The target is gamma-glutamylcyclotransferase from Gammaproteobacteria.

Target sequence: MTAHYYFAYGSNMNRERVRQRGMGFERLEPGTLANYRLIFNKRSVKHPGAASANVMEDSGSVTEGILYKLSHPSEIEALDPYEGYPICYNRMVMSIATREVMVDAWVYVANEPYVETGLKPAGWYLNHLLEGEPFLSKAYLSELRKTECLDQFEIEPATTAKEPL

Starting minibinder sequence: MTEEEKRIKKLFKLKVKSMILSDPESDDSDQLPLLKKILEENGYEVTPSQVYKILELAAAWVNGDENAFKELLHFMLTGGVKYVQ

Co-folded model of the target and the binder:
């Protein structure tokens, strides 16, 4: 299965992050995924209690994001290592609405074993999503800013961990 | 302690721990490809599931779980991770 678009709803709404990850794209535009809601429930192993973004079926809900037109359908493969594909996230082709048409796009969705309730994103992680501001409606952005985040002091660098013998 | 155990301990104490600690504003998505690169450069062939499991155990160890390092060493020795150098 192939697609010429990628729909970013999480930290890859930060365009500089995507450039650094090496995915080639021609243009971007706003996109929406109907009947899914954004939820922060993909478990982080690096930061206990933290989550990255996911989407889950929720009739009537809408997830907003950035639709990247890929330079070539294979460009999606550049993101796979960062997504822990196919273990942490899988990707599937979904219909994404633009202003004018529906397009088929790759969407990363967390695999069930890595989904956990009661998690929150770190504030710095949420900031990656907020970098998508030019592509998000004011109402969506307002709700996104209300996201409850982990306390920032719990993320400060460890100076030393106990070393194994 | 075997030479293999010494090699694994050295790799994790000197390279992997440093990677995990180097950027407090990095998440699993930033760490997975870095860990894979470190492991491959040090002679290990790893699958995506092995890289993820190794990151999970190493992060727990760096966060203070000493039993996680014992599990990590066991996984590196018996979990199908191949040393090719």
């Amino acid at each position: 299965m192939t697609a010429h678009y990628y729909f970013a709803y999480g930290s890859n709404m930060n365009r500089e992050r995507v450039r650094q990850r090496g995915m080639g794209f021609e243009r971007l535009e706003p996109g929406t995924l109907a009947n899914y809601r954004l939820i922060f429930n993909k478990r982080s192993v690096k930061h206990p209690g933290a989550a990255s973004a996911n989407v889950m079926e929720d009739s009537g809900s809408v997830t907003e994001g950035i639709l990247y037109k890929l330079s070539h359908p294979s460009e999606i493969e550049a993101l796979d290592p960062y997504e822990g594909y196919p273990i942490c996230y899988n990707r599937m082709v979904m219909s994404i609405a633009t202003r004018e048409v529906m397009v088929d796009a790759w969407v990363y969705v967390a695999n069930e074993p890595y989904v956990e309730t009661g998690l929150k994103p770190a504030g710095w992680y949420l900031n990656h999503l907020l970098e998508g501001e030019p592509f998000l409606s004011k109402a969506y952005l307002s709700e996104l800013r209300k996201t409850e985040c982990l306390d920032q002091f719990e993320i400060e660098p460890a100076t030393t961990a106990k070393e194994p013998l | 302690m075997t030479e293999e155990e010494k090699r694994i301990k050295k790799l994790f104490k000197l390279k992997v721990k440093s990677m995990i600690l180097s950027d407090p504003e990095s998440d699993d998505s930033d760490q997975l490809p870095l860990l894979k690169k470190i492991l491959e450069e040090n002679g290990y062939e790893v699958t995506p599931s092995q890289v993820y499991k190794i990151l999970e155990l190493a992060a727990a160890w760096v966060n203070g779980d000493e039993n996680a390092f014992k599990e990590l060493l066991h996984f590196m020795l018996t979990g199908g991770v191949k040393y090719v150098q």

All structures and binding outcomes here are computed rather than measured, so experiments might show something different.

If you tried D28N and L32V in the binder, what would you expect for binding? A large predicted decline. The binder's Asp28 forms a salt bridge with the target's Lys42 and hydrogen bonds with its Ser44 and the backbone of Val45 and Lys46, while binder Leu32 only grazes the surface. The variant cannot be placed reliably on the target. Losing the aspartate's charge is a plausible cause, though the mutations are not tested separately. The starting sequence remains the working design, on which the next step builds.

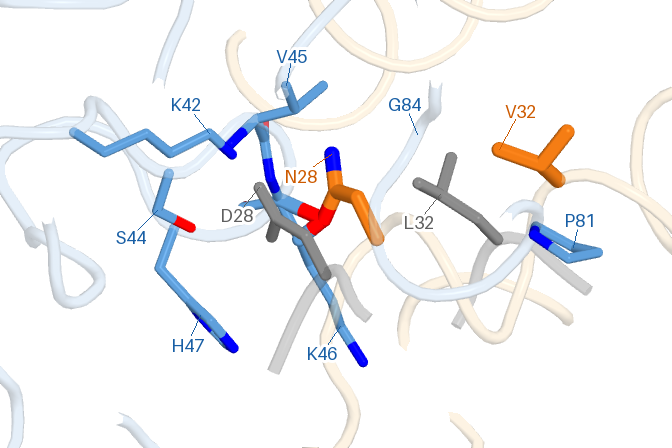
D28N and L32V, with old side chains in gray, new ones in orange and target residues, including Lys42, Ser44 and Pro81, in blue. In every panel, a dashed line is a polar contact in that particular model; the text goes by what most predictions agree on, which may be fewer bonds.

Is complex formation favoured or disfavoured by L55A with F69V? Disfavoured, in the prediction. Binder Leu55 rests against the target's Val45, which alanine hardly reaches. New contacts from binder Ala59 to target Val45 and from binder Val69 to target Leu165 apparently do not compensate, suggesting that bulk at position 55 is useful. Neither mutation is kept.

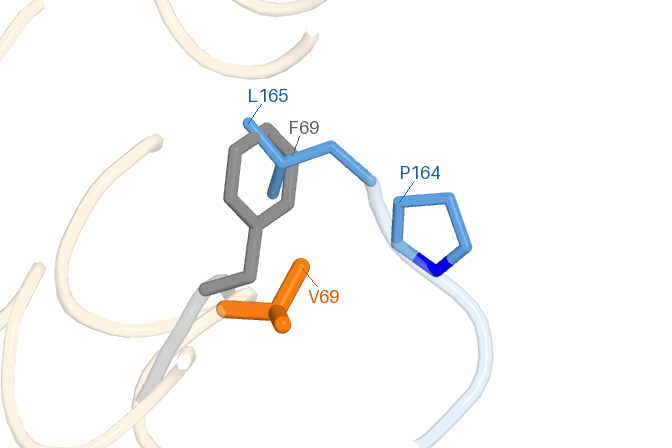
F69V beside the target's Pro164 and Leu165.

Do K17M and E25W reduce binding? Yes, they are predicted to reduce it. Binder position 17 loses a faint contact with the target's Ala161. At position 25, tryptophan lies against target Trp124, as glutamate does, and also reaches target Glu156. These contacts do not explain the decline, and the working design stands.

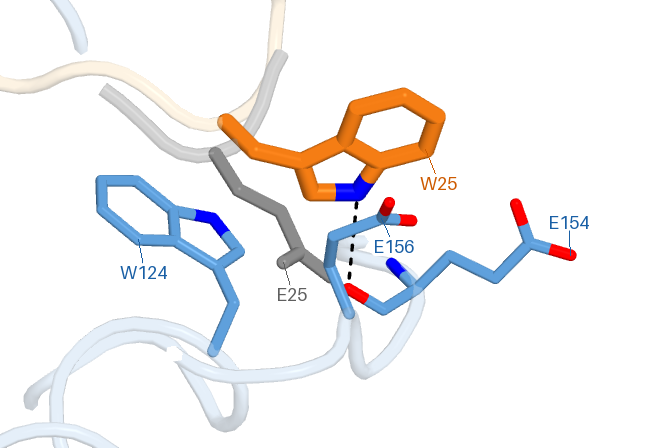
E25W with the target's Trp124, Glu154 and Glu156.

Is there any binding benefit from P33V and L55F? Yes, a predicted benefit. Binder Val33 meets the target's Pro81 and Tyr82, as proline does, and binder Phe55 takes over leucine's contact with target Val45. Binder Ala59 also comes against that valine, while binder Asn63 loses its hydrogen bond to the target's Lys46 backbone. Phenylalanine may cover the nonpolar surface more fully, and valine may suit the second helix better than proline, but the credit cannot be divided. Both mutations enter the working design.

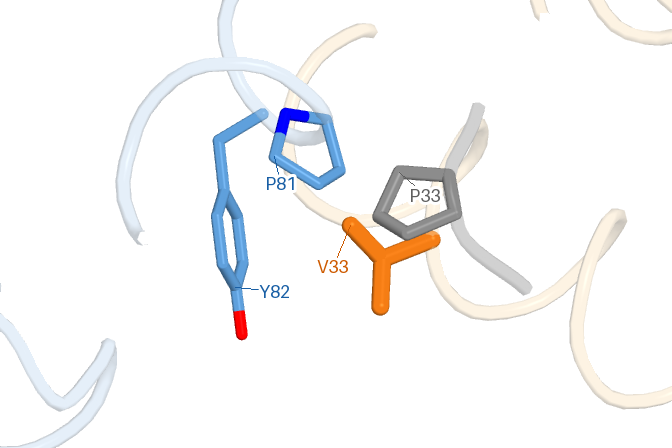
P33V next to the target's Pro81 and Tyr82.

Is a variant with E25D and D28E going to bind worse? Yes, far worse by prediction, although both mutations preserve charge. Binder Glu28 retains the aspartate's partners, but the shorter Asp25 only skims target Trp124. Nearby, binder Ser26 loses its backbone hydrogen bond to target His47, and binder Asp30 its salt bridge to target Arg17. Other bonds form, including a salt bridge from binder Asp27 to target Arg21. Side-chain length seems to matter in this acidic stretch, and the pair is dropped.

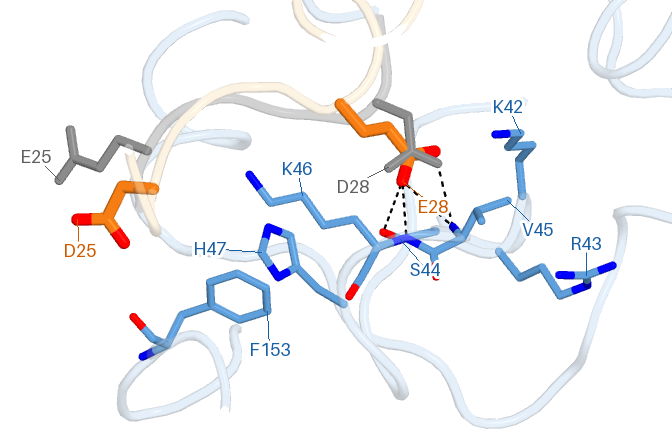
D28E and E25D among target residues including Lys42, Ser44, Lys46 and Phe153.

Suppose someone claims that D30M with S49N makes a better binder: do you agree? Disagree; predicted binding is far worse. Binder Asp30 pairs with the target's Arg17 and Arg21, whereas binder Ser49 only brushes target Ile87. No dependable arrangement emerges for the variant. Methionine cannot form salt bridges, which makes D30M the likelier cause. The working design is unchanged.

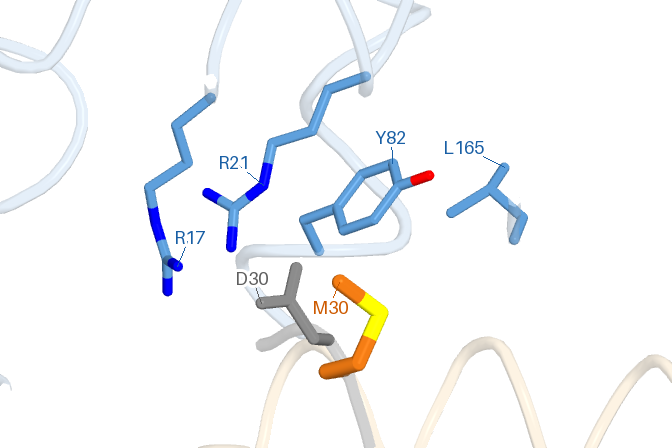
D30M with the target's Arg17, Arg21, Tyr82 and Leu165.

What would you anticipate from P48L and S49E? A decline in predicted binding. Both positions lie in the binder's third helix, at the edge of the target loop spanning Tyr85 to Ile87. Binder Leu48 makes only glancing contact, like the proline, and Glu49 finds no lasting partner. Such marginal contacts offer little explanation, and both mutations are set aside.

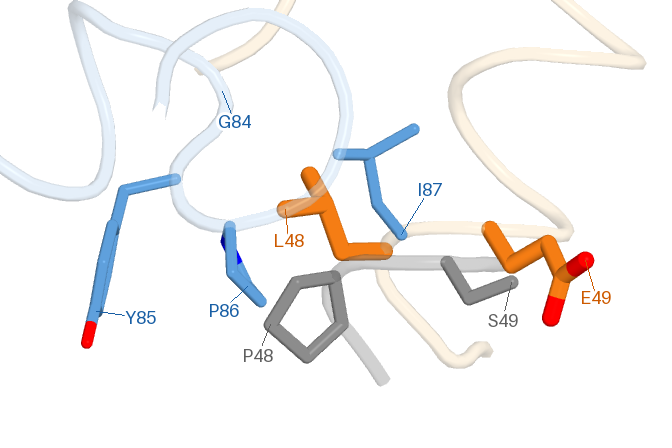
P48L and S49E near the target's Gly84, Tyr85, Pro86 and Ile87.

Do Y52Q and N63R favour or disfavour the complex? They are predicted to favour it. Binder Gln52 keeps the tyrosine's contacts with the target's Ile87, Cys88 and Tyr114 but leaves Val45. Binder Arg63 stays against target Pro48 and adds a hydrogen bond to the Val45 backbone. Meanwhile, binder Glu56 trades its salt bridge with target Arg43 for a hydrogen bond to Tyr114, and binder Ala59 loses its contact with target Val45. The new hydrogen bonds may secure the third helix better, though neither mutation is isolated. Both are carried forward.

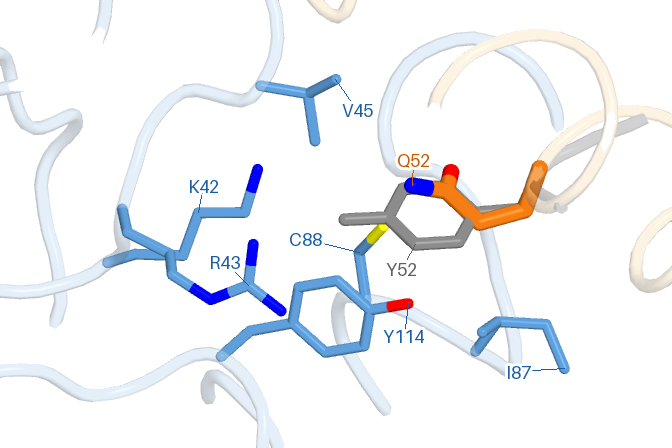
Y52Q amid target residues including Val45, Ile87, Cys88 and Tyr114.

Does combining P24E with D30E reduce binding? Yes, modelled binding falls. Binder Glu24 preserves the backbone hydrogen bond to target His47, and binder Glu30 still forms salt bridges with the target's Arg17 and Arg21. With the same partners before and after, the contacts leave the loss unexplained. The working design keeps Pro24 and Asp30.

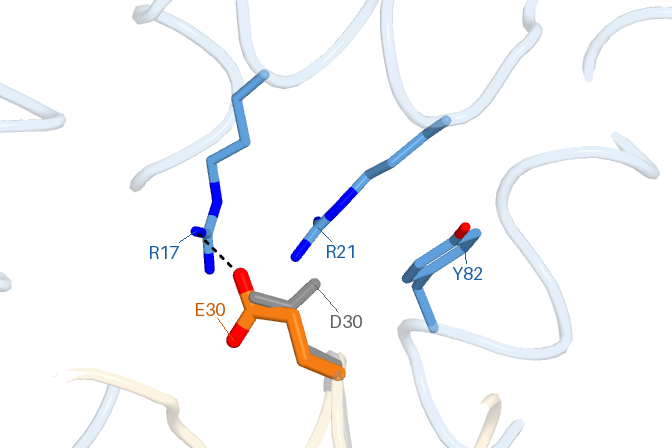
D30E with the target's Arg17, Arg21 and Tyr82.

Is anything gained from S26T and S29D? Nothing; the pair is a large predicted liability. Binder Thr26 keeps a backbone hydrogen bond to target Lys46, but lacks serine's additional bond to that residue and its backbone bond to His47. Binder Asp29 turns serine's hydrogen bonds with target Arg17 and Arg21 into salt bridges, yet also brings negative charge close to target Glu83. That repulsion and the missing loop bonds may outweigh the new attraction. Both serines stay.

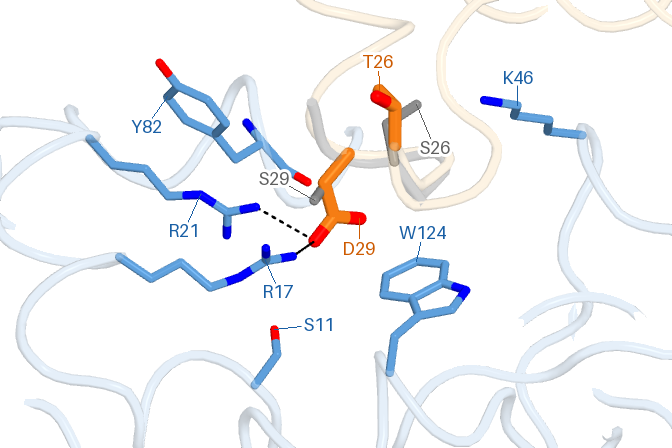
S29D and S26T with target residues including Arg17, Arg21, Lys46 and Tyr82.

Will a variant carrying E25V, S49F and E56H bind worse? Yes, it is expected to bind far worse. Binder Val25 and Phe49 maintain contact with the target's Trp124 and Ile87, respectively. Binder His56 still touches target Val45 but loses glutamate's hydrogen bond to Tyr114, and the salt bridge between binder Asp28 and target Lys42 disappears too. These polar losses could account for the result. All three mutations are discarded.

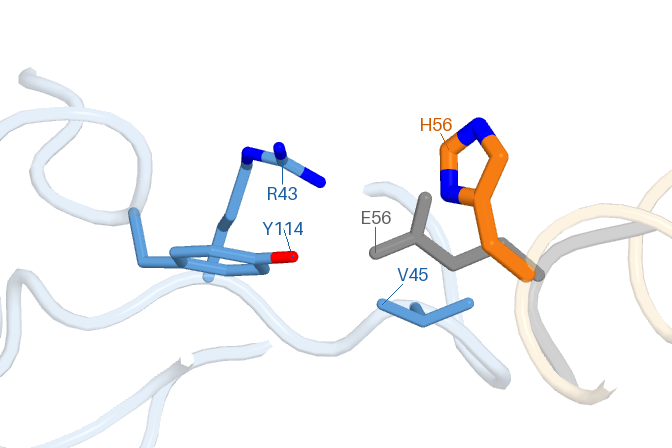
E56H beside the target's Arg43, Val45 and Tyr114.

Would you agree that D27Q, E56D and A59G improve on the working design? No; computed binding is far worse. Before mutation, binder Asp27 pairs with target Arg17 and leans on Trp124, binder Glu56 hydrogen bonds to target Tyr114, and binder Ala59 just reaches target Val45. The variant's placement is too uncertain to show new contacts. A lost charge, a shorter reach and glycine's tendency to loosen helices could each contribute. None is adopted.

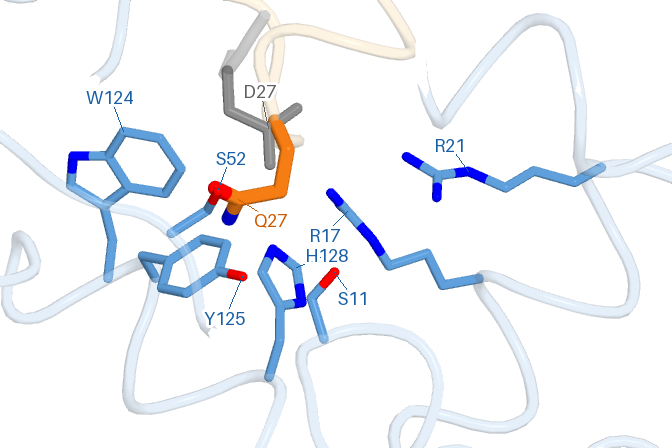
D27Q, laid onto the earlier design's pose, near target residues including Arg17, Arg21, Trp124 and Tyr125.

If you tried L21I, D28S and R63I, what outcome would you anticipate? A steep predicted decline. Binder Leu21 has no consistent partner, but Asp28 and Arg63 both hold the target loop running from Lys42 to Pro48. The variant yields no trustworthy bound structure. Serine lacks aspartate's charge and isoleucine's side chain cannot hydrogen bond, so the hold on that loop probably weakens. The working design carries on as before.

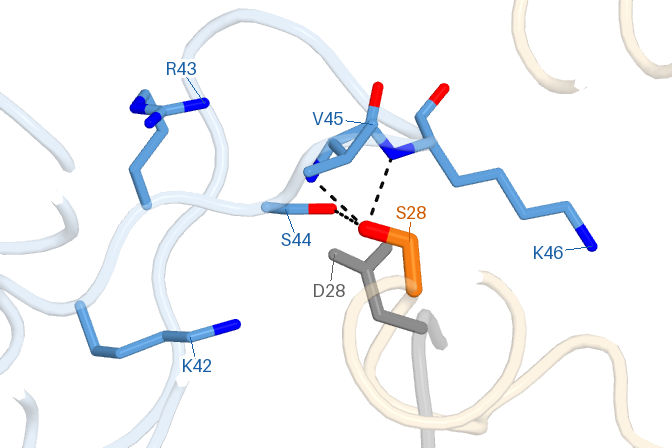
D28S alongside the target's Lys42 through Lys46.

Is complex formation favoured or disfavoured by D27A and S29T? Strongly disfavoured, according to the prediction. Binder Asp27 and Ser29 both engage the target's Arg17, and the serine also meets its Arg21 and Tyr82. Alanine removes a charge, while threonine adds a methyl group that might crowd the site. This remains inference, because the variant's position on the target is unresolved. Neither mutation goes forward.

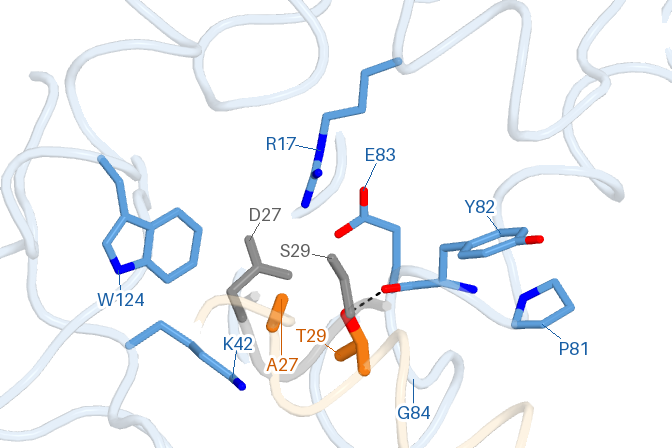
S29T and D27A with target residues including Arg17, Tyr82 and Trp124.

Do S26A and D28E reduce binding? Yes, predicted binding drops sharply. Binder Ala26 retains only the backbone hydrogen bond to target Lys46, losing serine's other bonds to Lys46 and His47. Binder Glu28 keeps the aspartate's partners, but the binder shifts on the target, and its Gln31 and Arg63 gain hydrogen bonds to target Lys46. As in the earlier step with D28E, the longer acid may fit only by disturbing its neighbours, although it is again accompanied by another mutation. The pair is rejected.

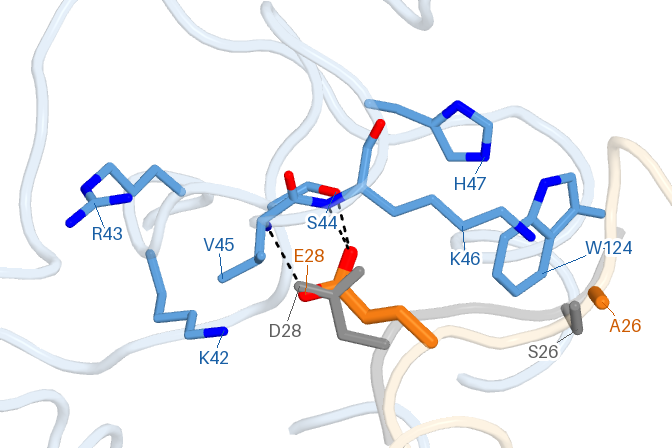
D28E and S26A with the target's Lys42 through His47 and Trp124.

Is there any benefit from S49Q with E56R? None; they are predicted to do substantial harm. Binder Gln49 touches target Ile87 just as serine does. Binder Arg56, however, loses contact with target Tyr114 and scarcely reaches Val45. The missing hydrogen bond echoes the E56H variant, and a positive charge may also be unwelcome beside this basic target loop. Ser49 and Glu56 remain in the working design.

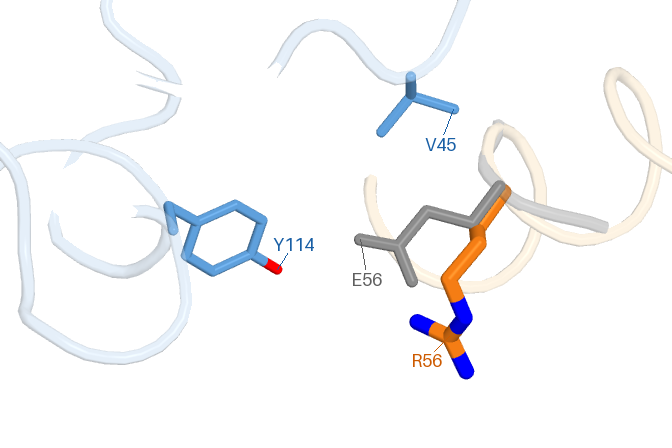
E56R with the target's Val45 and Tyr114.

Is the variant with L21E, Q31M and R63Q going to bind worse? No, it is predicted to bind better. Binder Glu21, like the leucine, has no persistent target contact, and Met31 lies along target Lys46 as glutamine does. Binder Gln63 keeps the contact with target Pro48 and now hydrogen bonds to the backbone of Lys46 as well as Val45. Target Lys46 also gains a backbone hydrogen bond from binder Ile20 and a contact with binder Phe55. A closer fit around this lysine may explain the improvement, which belongs to the mutations as a group. All three join the working design.

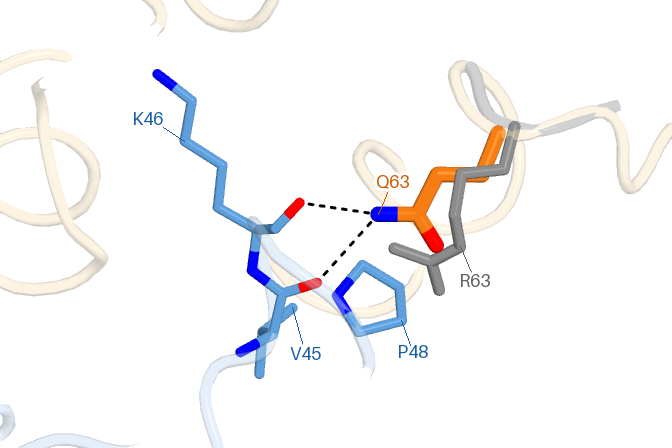
R63Q beside the target's Val45, Lys46 and Pro48.

Suppose E25D with D30N is said to make a better binder: agree or disagree? Disagree; it is predicted to bind far worse. Binder Glu25 rests on target Trp124, and binder Asp30 pairs with the target's Arg17 and Arg21. The variant cannot be positioned with any certainty. Shortening one side chain and neutralizing the other plausibly weakens both sites, in line with earlier steps at these positions. Neither mutation is kept.

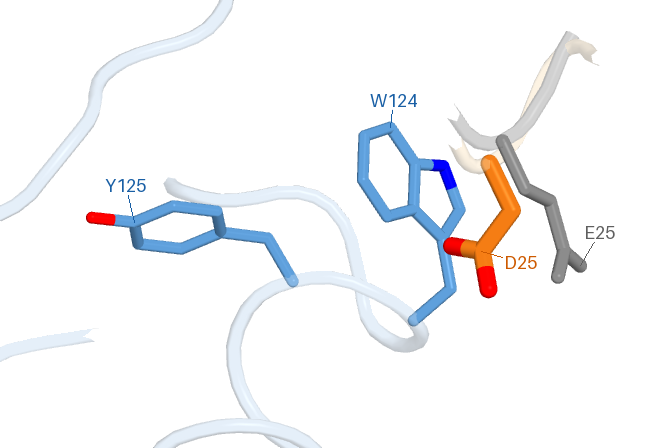
E25D, laid onto the earlier design's pose, beside the target's Trp124 and Tyr125.

The best design overall carries L21E, Q31M, P33V, Y52Q, L55F and N63Q relative to the start. It is predicted to bind far better than the starting design, and its interface is modelled with confidence.

Final sequence: MTEEEKRIKKLFKLKVKSMIESDPESDDSDMLVLLKKILEENGYEVTPSQVQKIFELAAAWVQGDENAFKELLHFMLTGGVKYVQ

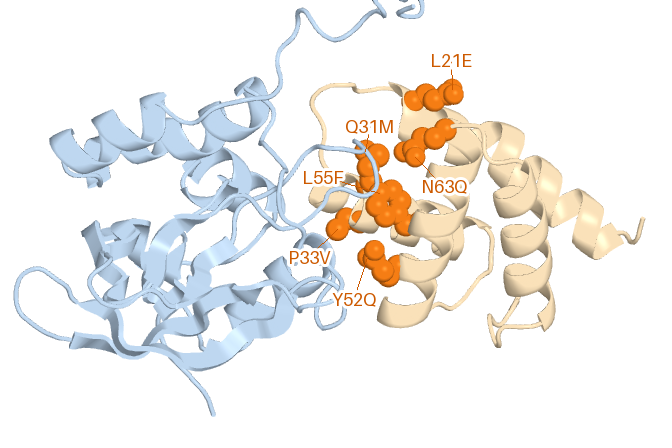
The whole final complex, with the target in pale blue, the binder in pale orange and side chains that differ from the start as orange spheres.

Against this target, the predictions favour a precisely fitted acidic stretch where the binder's loop enters its second helix. Binder Asp27, Ser29 and Asp30 engage the target's Arg17 and Arg21 patch, binder Ser26 and Asp28 hold the target loop from Lys42 to His47, and binder Glu25 lies on target Trp124. Every variant that alters positions 25 to 30 fares worse, although each carries more than one mutation.

Around that stretch, the predictions favour nonpolar side chains at binder positions 31 and 55, where methionine and phenylalanine together cover the target's Val45 and Lys46, and valine at 33 against its Pro81 and Tyr82. The third helix also supplies polar side chains: glutamine at 52 beside target Ile87, Cys88 and Tyr114, glutamate at 56 to hydrogen bond with that tyrosine, and glutamine at 63 to bond with the backbone of target Val45 and Lys46.

The predictions argue against neutralizing or lengthening the binder's aspartates at 27, 28 and 30, replacing Glu25, Ser26, Ser29 or Glu56, adding negative charge near target Glu83, and shrinking binder position 55. Preserving a charge or adding a salt bridge does not ensure a predicted gain here. The gains come from leaving the acidic stretch intact and refining the fit around it.